# Nanobody swaps against a DUF427 protein

The surface this nanobody covers on its target, a DUF427 domain-containing protein from Rhodospirillaceae, combines strands rich in isoleucine and aromatic residues with loops that offer hydrogen-bonding groups. The structures and binding effects below are a model's presumably reasonable guesses, and none has been measured.

Target sequence: MSLPNPAPGFLKHSDRSMNYSHSDKTIKVLFNEAILATTKGCIILIEENYSPVIYIPADDIRFEFMEKTQCSTYCPFKGTASYWNIKSDQNFEENAAWSYLDPFDEALIIRGYLAFYPNKVSAINIY

Starting nanobody: QVQLQESGGGLVQPGGSLRLSCAASGFTFDEYDMSWVRQAPGEGREWVSTIMVYADFEYYADSVEGRFTIARDNVKNTLYLLMDSLKSDDTAVYYCARLKFAPPDGGRSYWGQGTQVTVSS

Residues are numbered sequentially along each chain, without an antibody scheme. Each variant is built on the working design, the best so far, and compared with it.

## F101V, P103T

What happens when valine and threonine replace two CDR3 rings?

Result: Computed binding goes down. In the starting design, binder Phe101 rests against target Val53, Trp98, Tyr117 and Pro118, and binder Pro103 against target Tyr50. The variant cannot be placed reliably. Lost packing is plausible, but neither swap is isolated.

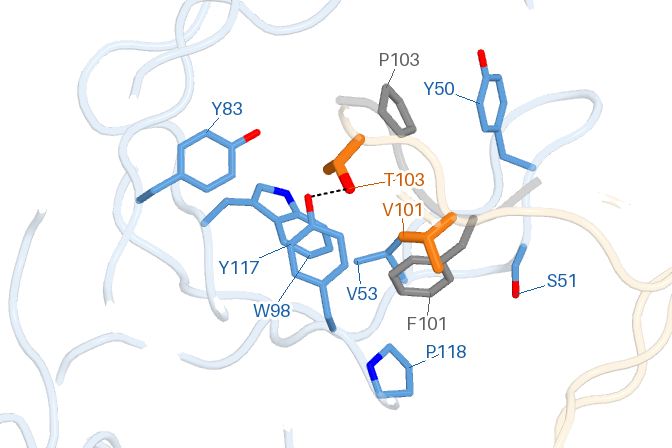
F101V and P103T, with old side chains gray, new ones orange and target residues, including Tyr50, Trp98 and Tyr117, blue. Throughout, dashed lines are the polar contacts of just the one model drawn; the discussion ignores those that don't recur across predictions.

## Y54F, L99Q, A102G, P103H

How does removing a CDR2 hydroxyl combine with three CDR3 swaps?

Result: Predicted affinity decreases sharply. Binder Tyr54 originally meets target Ile126, while binder Leu99, Ala102 and Pro103 together cover target Asn49, Tyr50, Ser51 and Trp98. With no dependable structure for the variant, the cause stays open.

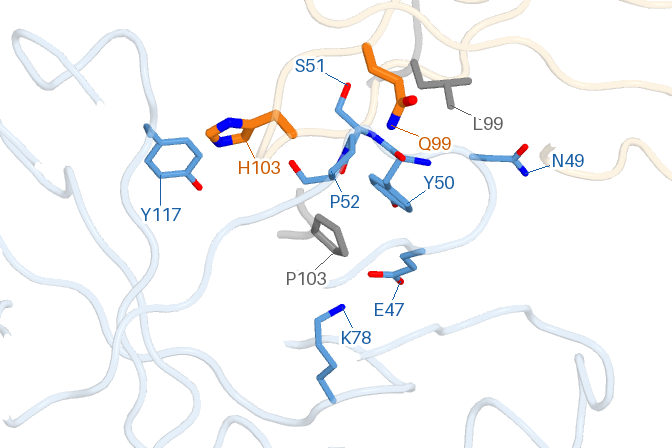
L99Q and P103H, laid onto the earlier design's pose, near target Asn49, Tyr50 and Ser51.

## L99Y, A102G, P103N, D105S

What if four swaps all fall within CDR3?

Result: The variant is much less likely to bind, by the model, and its position is uncertain. It replaces the same three CDR3 contact residues, plus binder Asp105, which grazes target Tyr117. Tyrosine may fit poorly where binder Leu99 meets the target loop, though any of the swaps could contribute.

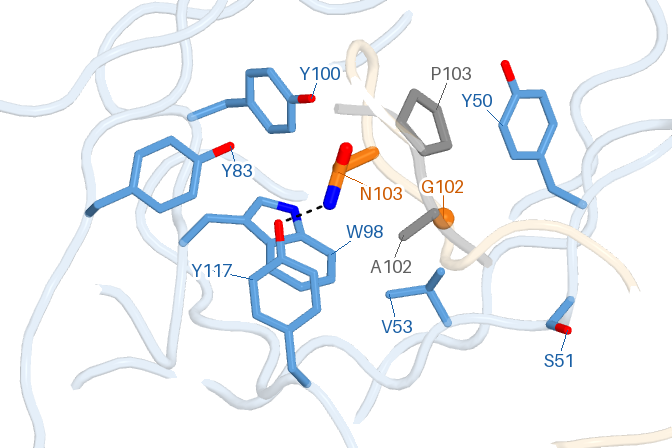
P103N and A102G near target Tyr50, Trp98 and Tyr117.

## A102G, P103G

How does CDR3 fare with two adjacent glycines?

Result: The modelled interface improves, and this becomes the working design. Binder residue 102 trades packing on target Trp98 for a backbone-to-backbone hydrogen bond with Ser51. Binder residue 103 leaves target Tyr50 and only skims Val53, Trp98 and Tyr117. Meanwhile, binder Pro104 gains a backbone hydrogen bond to target Tyr117, and binder Trp111 reaches target Asn49. Glycine allows backbone angles that alanine and proline resist, so the pair probably lets the loop resettle.

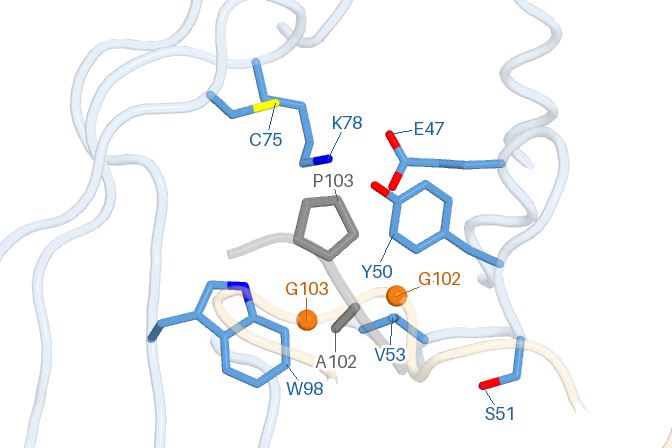
A102G and P103G beside target Tyr50, Ser51 and Trp98.

## V53Y

Does a tyrosine at CDR2 position 53 make a difference?

Result: Predicted affinity is essentially unchanged, and the swap is not kept. Binder Val53 has no consistent contact, and its replacement only brushes target Ile124. Binder Met52 and Tyr54 gain packing on target Ile126 and Asn125, respectively, but binder Lys100 loses its hydrogen bond to target Tyr50. These shifts may cancel.

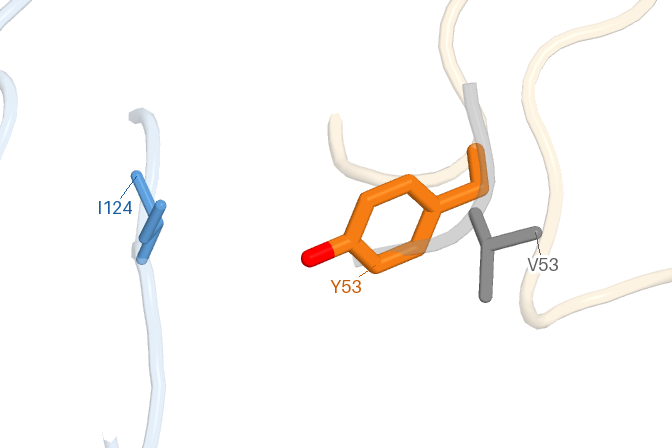
V53Y next to target Ile124.

## M52D, A55V, F57I, F101L

What follows from three CDR2 swaps and a leucine in CDR3?

Result: The set is predicted to destabilize the complex greatly, and no reliable arrangement emerges. Previously, binder Met52 lies against target Pro52 and Ile54, binder Phe57 against target Lys25 and Ile126, and binder Ala55 just reaches target Ile124. Putting a charge on nonpolar surface is a plausible cost, as is removing the rings of binder Phe57 and Phe101.

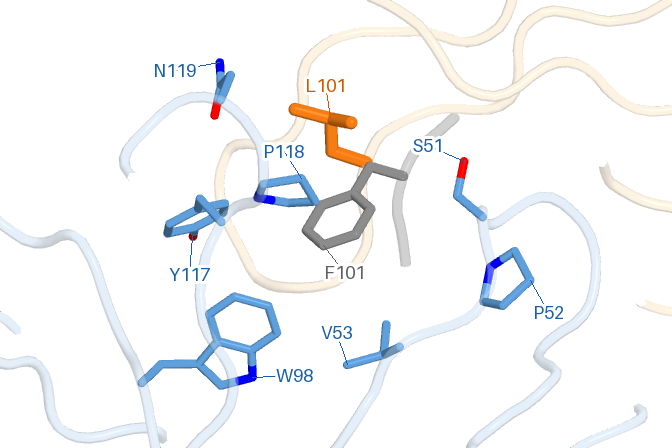
F101L among target Val53, Trp98, Tyr117 and Pro118.

## F57I, L99W, F101Q, G103F

What if aromatic rings leave binder positions 57 and 101 and appear at 99 and 103?

Result: Computed binding falls steeply. The model cannot settle on a pose, so the new contacts are unknown. Binder Leu99 had fitted against target Asn49, Tyr50 and Ser51, with binder Gly103 close to target Trp98. Large rings might crowd these sites, but the two lost phenylalanines could also matter.

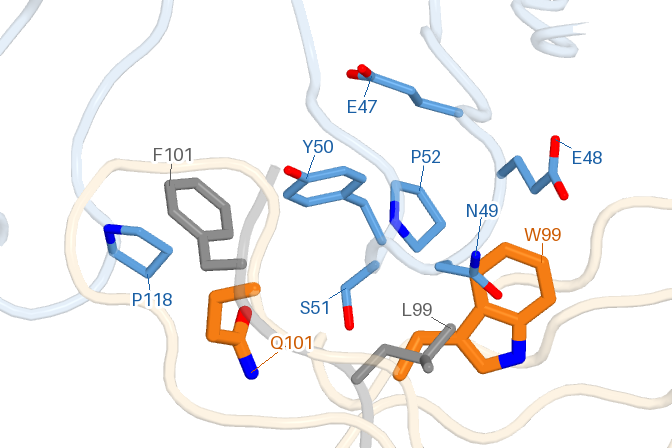
F101Q and L99W near target Asn49, Tyr50, Ser51 and Pro118.

## M52L

How does leucine compare with methionine in CDR2?

Result: The modelled interface deteriorates. Binder Met52 contacts both Pro52 and Ile54 of the target, whereas leucine keeps only the proline. Both side chains are hydrophobic, so the difference probably lies in methionine's longer, unbranched reach.

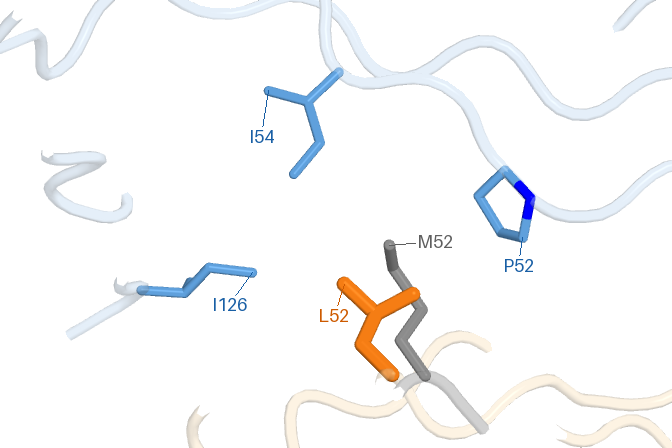
M52L with target Pro52, Ile54 and Ile126.

## F101D

What does aspartate do in place of the CDR3 phenylalanine?

Result: Predicted affinity decreases. The ring's packing on target Val53, Trp98, Tyr117 and Pro118 gives way to faint contact with Tyr50 and Ser51. Binder Leu99 gains a backbone hydrogen bond to target Ser51, but binder Lys100 loses its bond to target Tyr50, and binder Trp111 leaves target Asn49. A short, charged side chain seems unable to cover the hydrophobic patch.

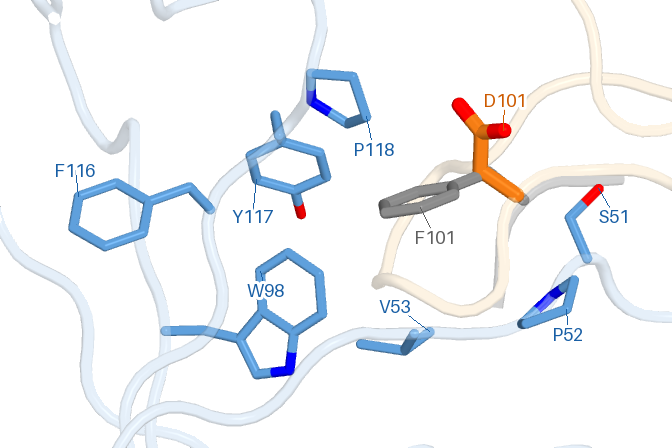
F101D with target Val53, Trp98, Tyr117 and Pro118.

## V53Y, F57Y, K100R, F101D

What happens when that aspartate comes with a neighbouring arginine and two CDR2 tyrosines?

Result: Computed binding goes up, and all four swaps enter the working design. Binder Arg100 retains lysine's contacts with target Tyr50 and Ser51 and adds a backbone-to-backbone hydrogen bond with Asn49. Binder Tyr57 packs as phenylalanine did, and binder Tyr59 gains target Pro52. Binder Tyr53 only skims target Pro118 and Asn119, and binder Asp101 grazes target Tyr50. The bond from binder Gly102 to target Ser51 disappears, as does binder Trp111's packing.

Alone, V53Y is neutral and F101D unfavorable, so the gain presumably comes from K100R, F57Y or the way the swaps combine.

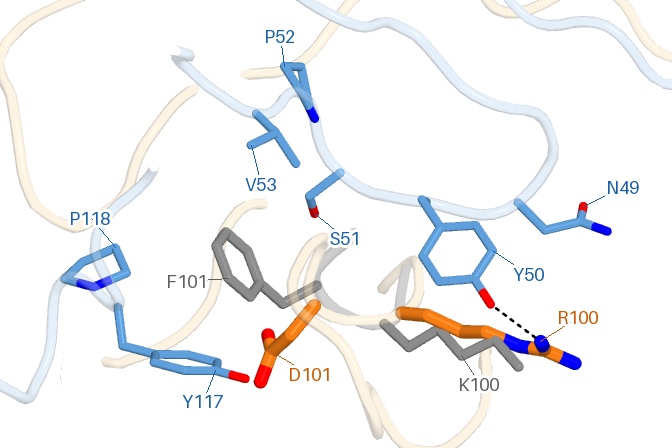
K100R and F101D beside target Asn49, Tyr50 and Ser51.

## A55V

What is the effect of a slightly larger side chain at CDR2 position 55?

Result: The swap is predicted to stabilize the complex and is carried forward. Binder Ala55 sits against target Ile126, and valine holds that contact while extending to Asn125. Its two extra carbons probably cover more of this target strand.

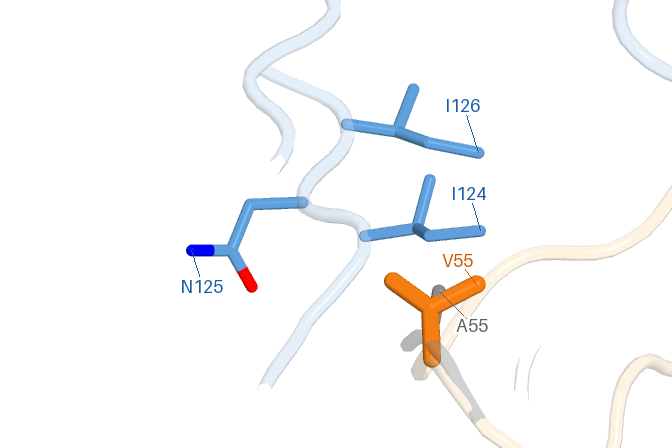
A55V along target Ile124, Asn125 and Ile126.

## G102F, D105L

How does CDR3 respond to two more hydrophobic residues?

Result: By the model, this variant is less likely to bind. Where binder Gly102 makes only glancing contacts, phenylalanine presses on target Tyr50 and Trp98 and forms a backbone hydrogen bond to Tyr117. Binder residue 105 loses its light touch on target Thr73. The contacts do not readily explain the decline; loop strain or an exposed leucine might.

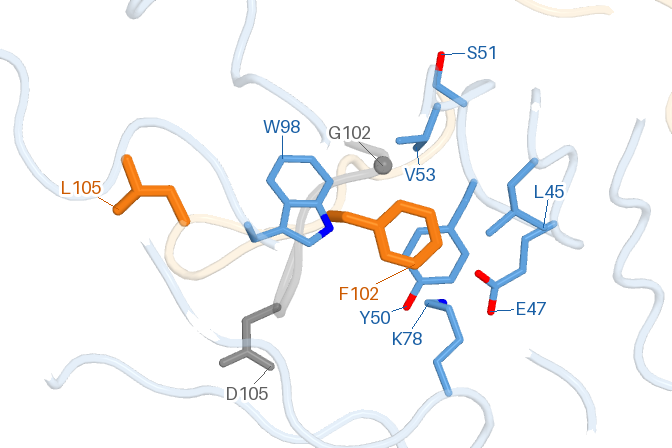
G102F and D105L with target Tyr50, Val53 and Trp98.

## Y57R, G103A

What comes of an arginine in CDR2 and an added methyl group in CDR3?

Result: The modelled interface deteriorates badly. Binder Arg57 still lies against target Lys25 and Ile126, but now puts a positive charge beside the lysine's. Binder Ala103 sits more firmly on target Trp98 and Tyr117, and CDR2 gains some packing, yet binder Asp33 loses its hydrogen bond to target Ser51. Charge repulsion is a likely contributor, though it is not tested alone.

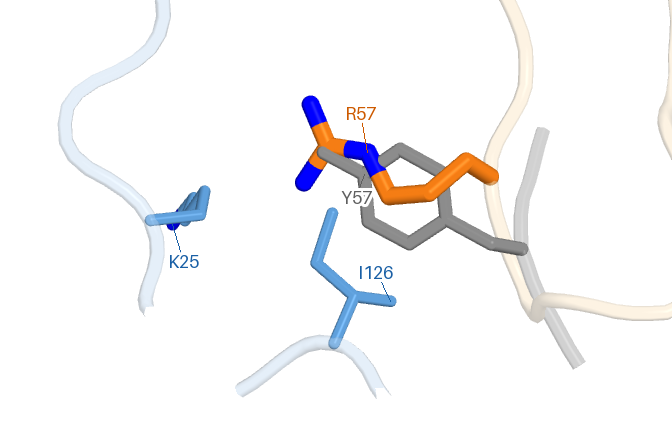
Y57R beside target Lys25 and Ile126.

## R100E, S109A

What if CDR3 has one charge reversed and one hydroxyl removed?

Result: Predicted affinity drops steeply. Binder Glu100 still bonds to target Ser51, but lacks arginine's backbone bond with Asn49 and its hydrogen bond and packing with Tyr50. Binder Ala109 touches target Asn49 but cannot reproduce serine's hydrogen bond to that residue's backbone. New packing by binder Met52, Tyr59 and Leu99 apparently cannot offset the thinner polar network.

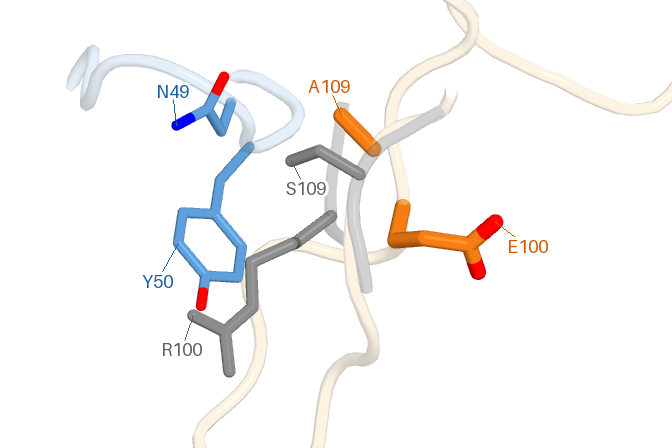
R100E and S109A with target Asn49 and Tyr50.

## Y54F, V55L, Y57T, D101E

How do three CDR2 swaps fare alongside a longer acid in CDR3?

Result: Computed binding goes far down, leaving no trustworthy pose. In the working design, binder Tyr54, Val55 and Tyr57 together cover target Lys25, Pro118 and Ile124 through Ile126, while binder Asp101 makes little contact. Disturbed CDR2 packing therefore seems the likelier cause.

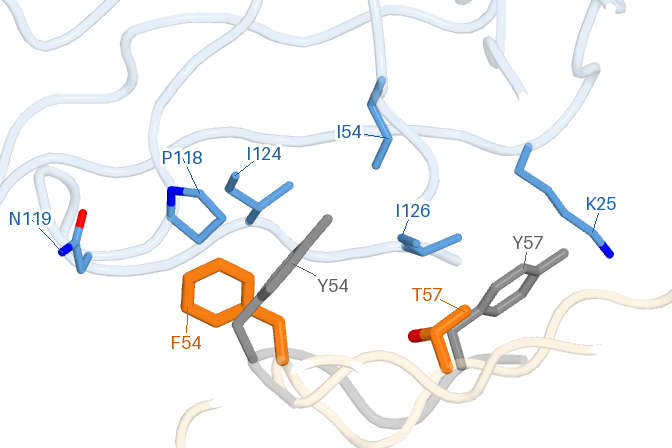
Y54F and Y57T, laid onto the earlier design's pose, near target Lys25, Pro118, Ile124 and Ile126.

## V55T, G102A

Do a hydroxyl in CDR2 and a methyl group in CDR3 matter?

Result: The pair is predicted to destabilize the complex. Threonine resembles valine in shape but is more polar, and packing on target Asn125 and Ile126 fades to light contact with Ile124 and Ile126. Binder Ala102 remains peripheral, and binder Ser109 loses its bond to target Asn49. Either swap could be responsible.

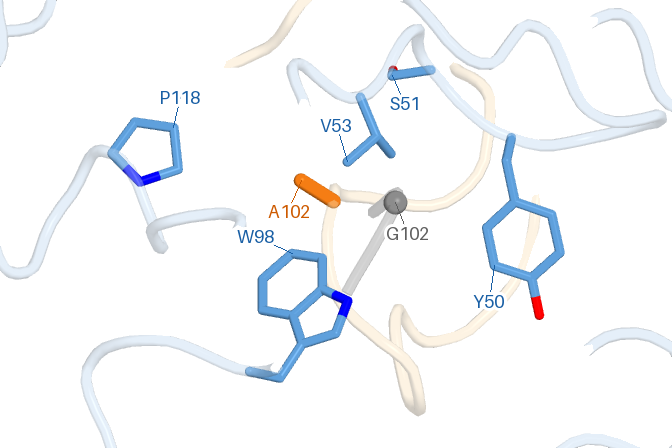
G102A near target Tyr50, Val53 and Trp98.

## Y57W, L99S, R100I, G102I

What happens with tryptophan in CDR2, plus serine and two isoleucines in CDR3?

Result: The model finds binding far less likely and cannot position the variant with confidence. The swaps remove the binder's Leu99 and Arg100 side chains from the target's Asn49 to Ser51 loop, plausibly loosening that hold. Extra bulk at binder positions 57 and 102 may add to the cost.

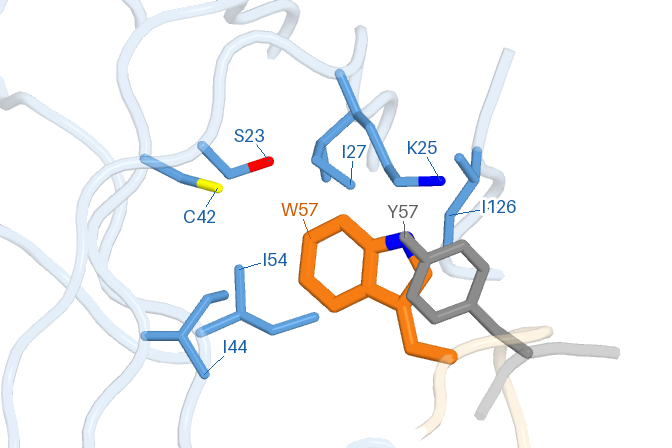
Y57W among target Lys25, Ile27, Ile44 and Ile126.

## Y54V

How does valine compare with tyrosine at CDR2 position 54?

Result: Predicted affinity decreases greatly. Binder Tyr54 rests on target Pro118 and Ile124, whereas valine scarcely reaches Ile124 and Ile126. Binder Arg100 also loses its hydrogen bonds to target Asn49 and Tyr50, and binder Tyr59 moves from target Pro52 to Ile46. New contacts from binder Met52 to target Ile54 and binder Tyr57 to target Ser23 do not compensate. The ring may help orient the whole nanobody.

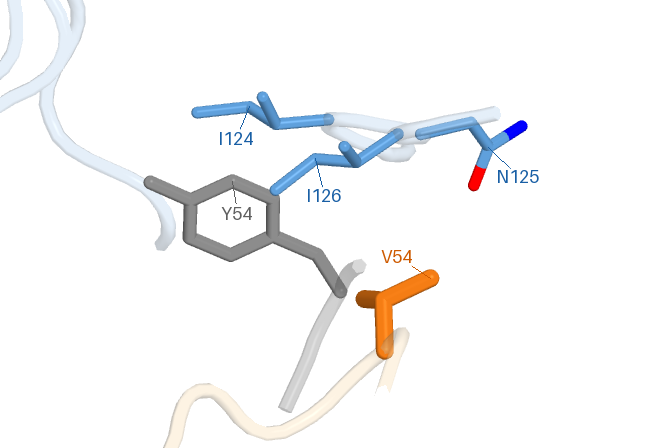
Y54V, with the old binder laid onto the new pose, beside target Ile124, Asn125 and Ile126.

## The final design

The best design is the one reached with A55V, carrying V53Y, A55V, F57Y, K100R, F101D, A102G and P103G. Its computed binding is far above that of the start, and its interface is modelled with confidence.

Final sequence: QVQLQESGGGLVQPGGSLRLSCAASGFTFDEYDMSWVRQAPGEGREWVSTIMYYVDYEYYADSVEGRFTIARDNVKNTLYLLMDSLKSDDTAVYYCARLRDGGPDGGRSYWGQGTQVTVSS

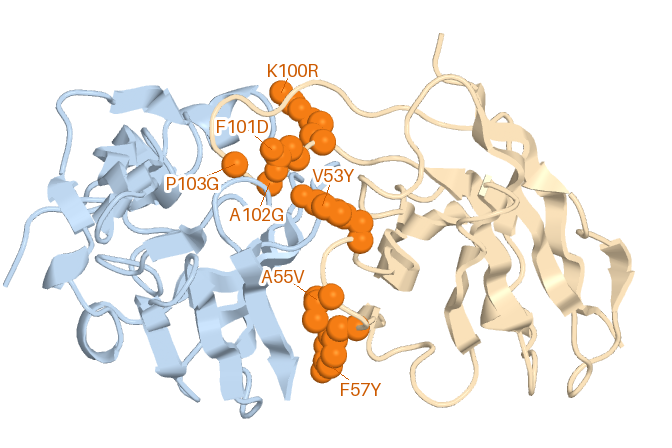
The whole final complex, with the target pale blue, the binder pale orange and side chains that differ from the start as orange spheres.

## What this target wants

At the target's Asn49 to Ser51 loop, the predictions favor hydrogen bonds backed by packing. On the binder, that means a long, basic Arg100, polar Asp33 and Ser109, and aliphatic Leu99. They also favor glycines at binder positions 102 and 103, whose benefit appears as a pair.

Across the target's strands and nearby prolines, they favor aromatic and nonpolar cover. Binder Tyr54 and Val55 have the clearest support from single swaps, while binder Trp47, Thr50, Tyr57 and Tyr59 extend that surface and Pro104 meets target Tyr83 and Trp98. Methionine is preferred over leucine at binder position 52.

The predictions argue against shrinking binder Tyr54 to valine, or introducing Asp101 without its companion swaps. Less directly, from combined swaps, they discourage a positive charge beside target Lys25, an acid at binder position 100, a polar residue at 55 and added bulk at 99, 102 or 103.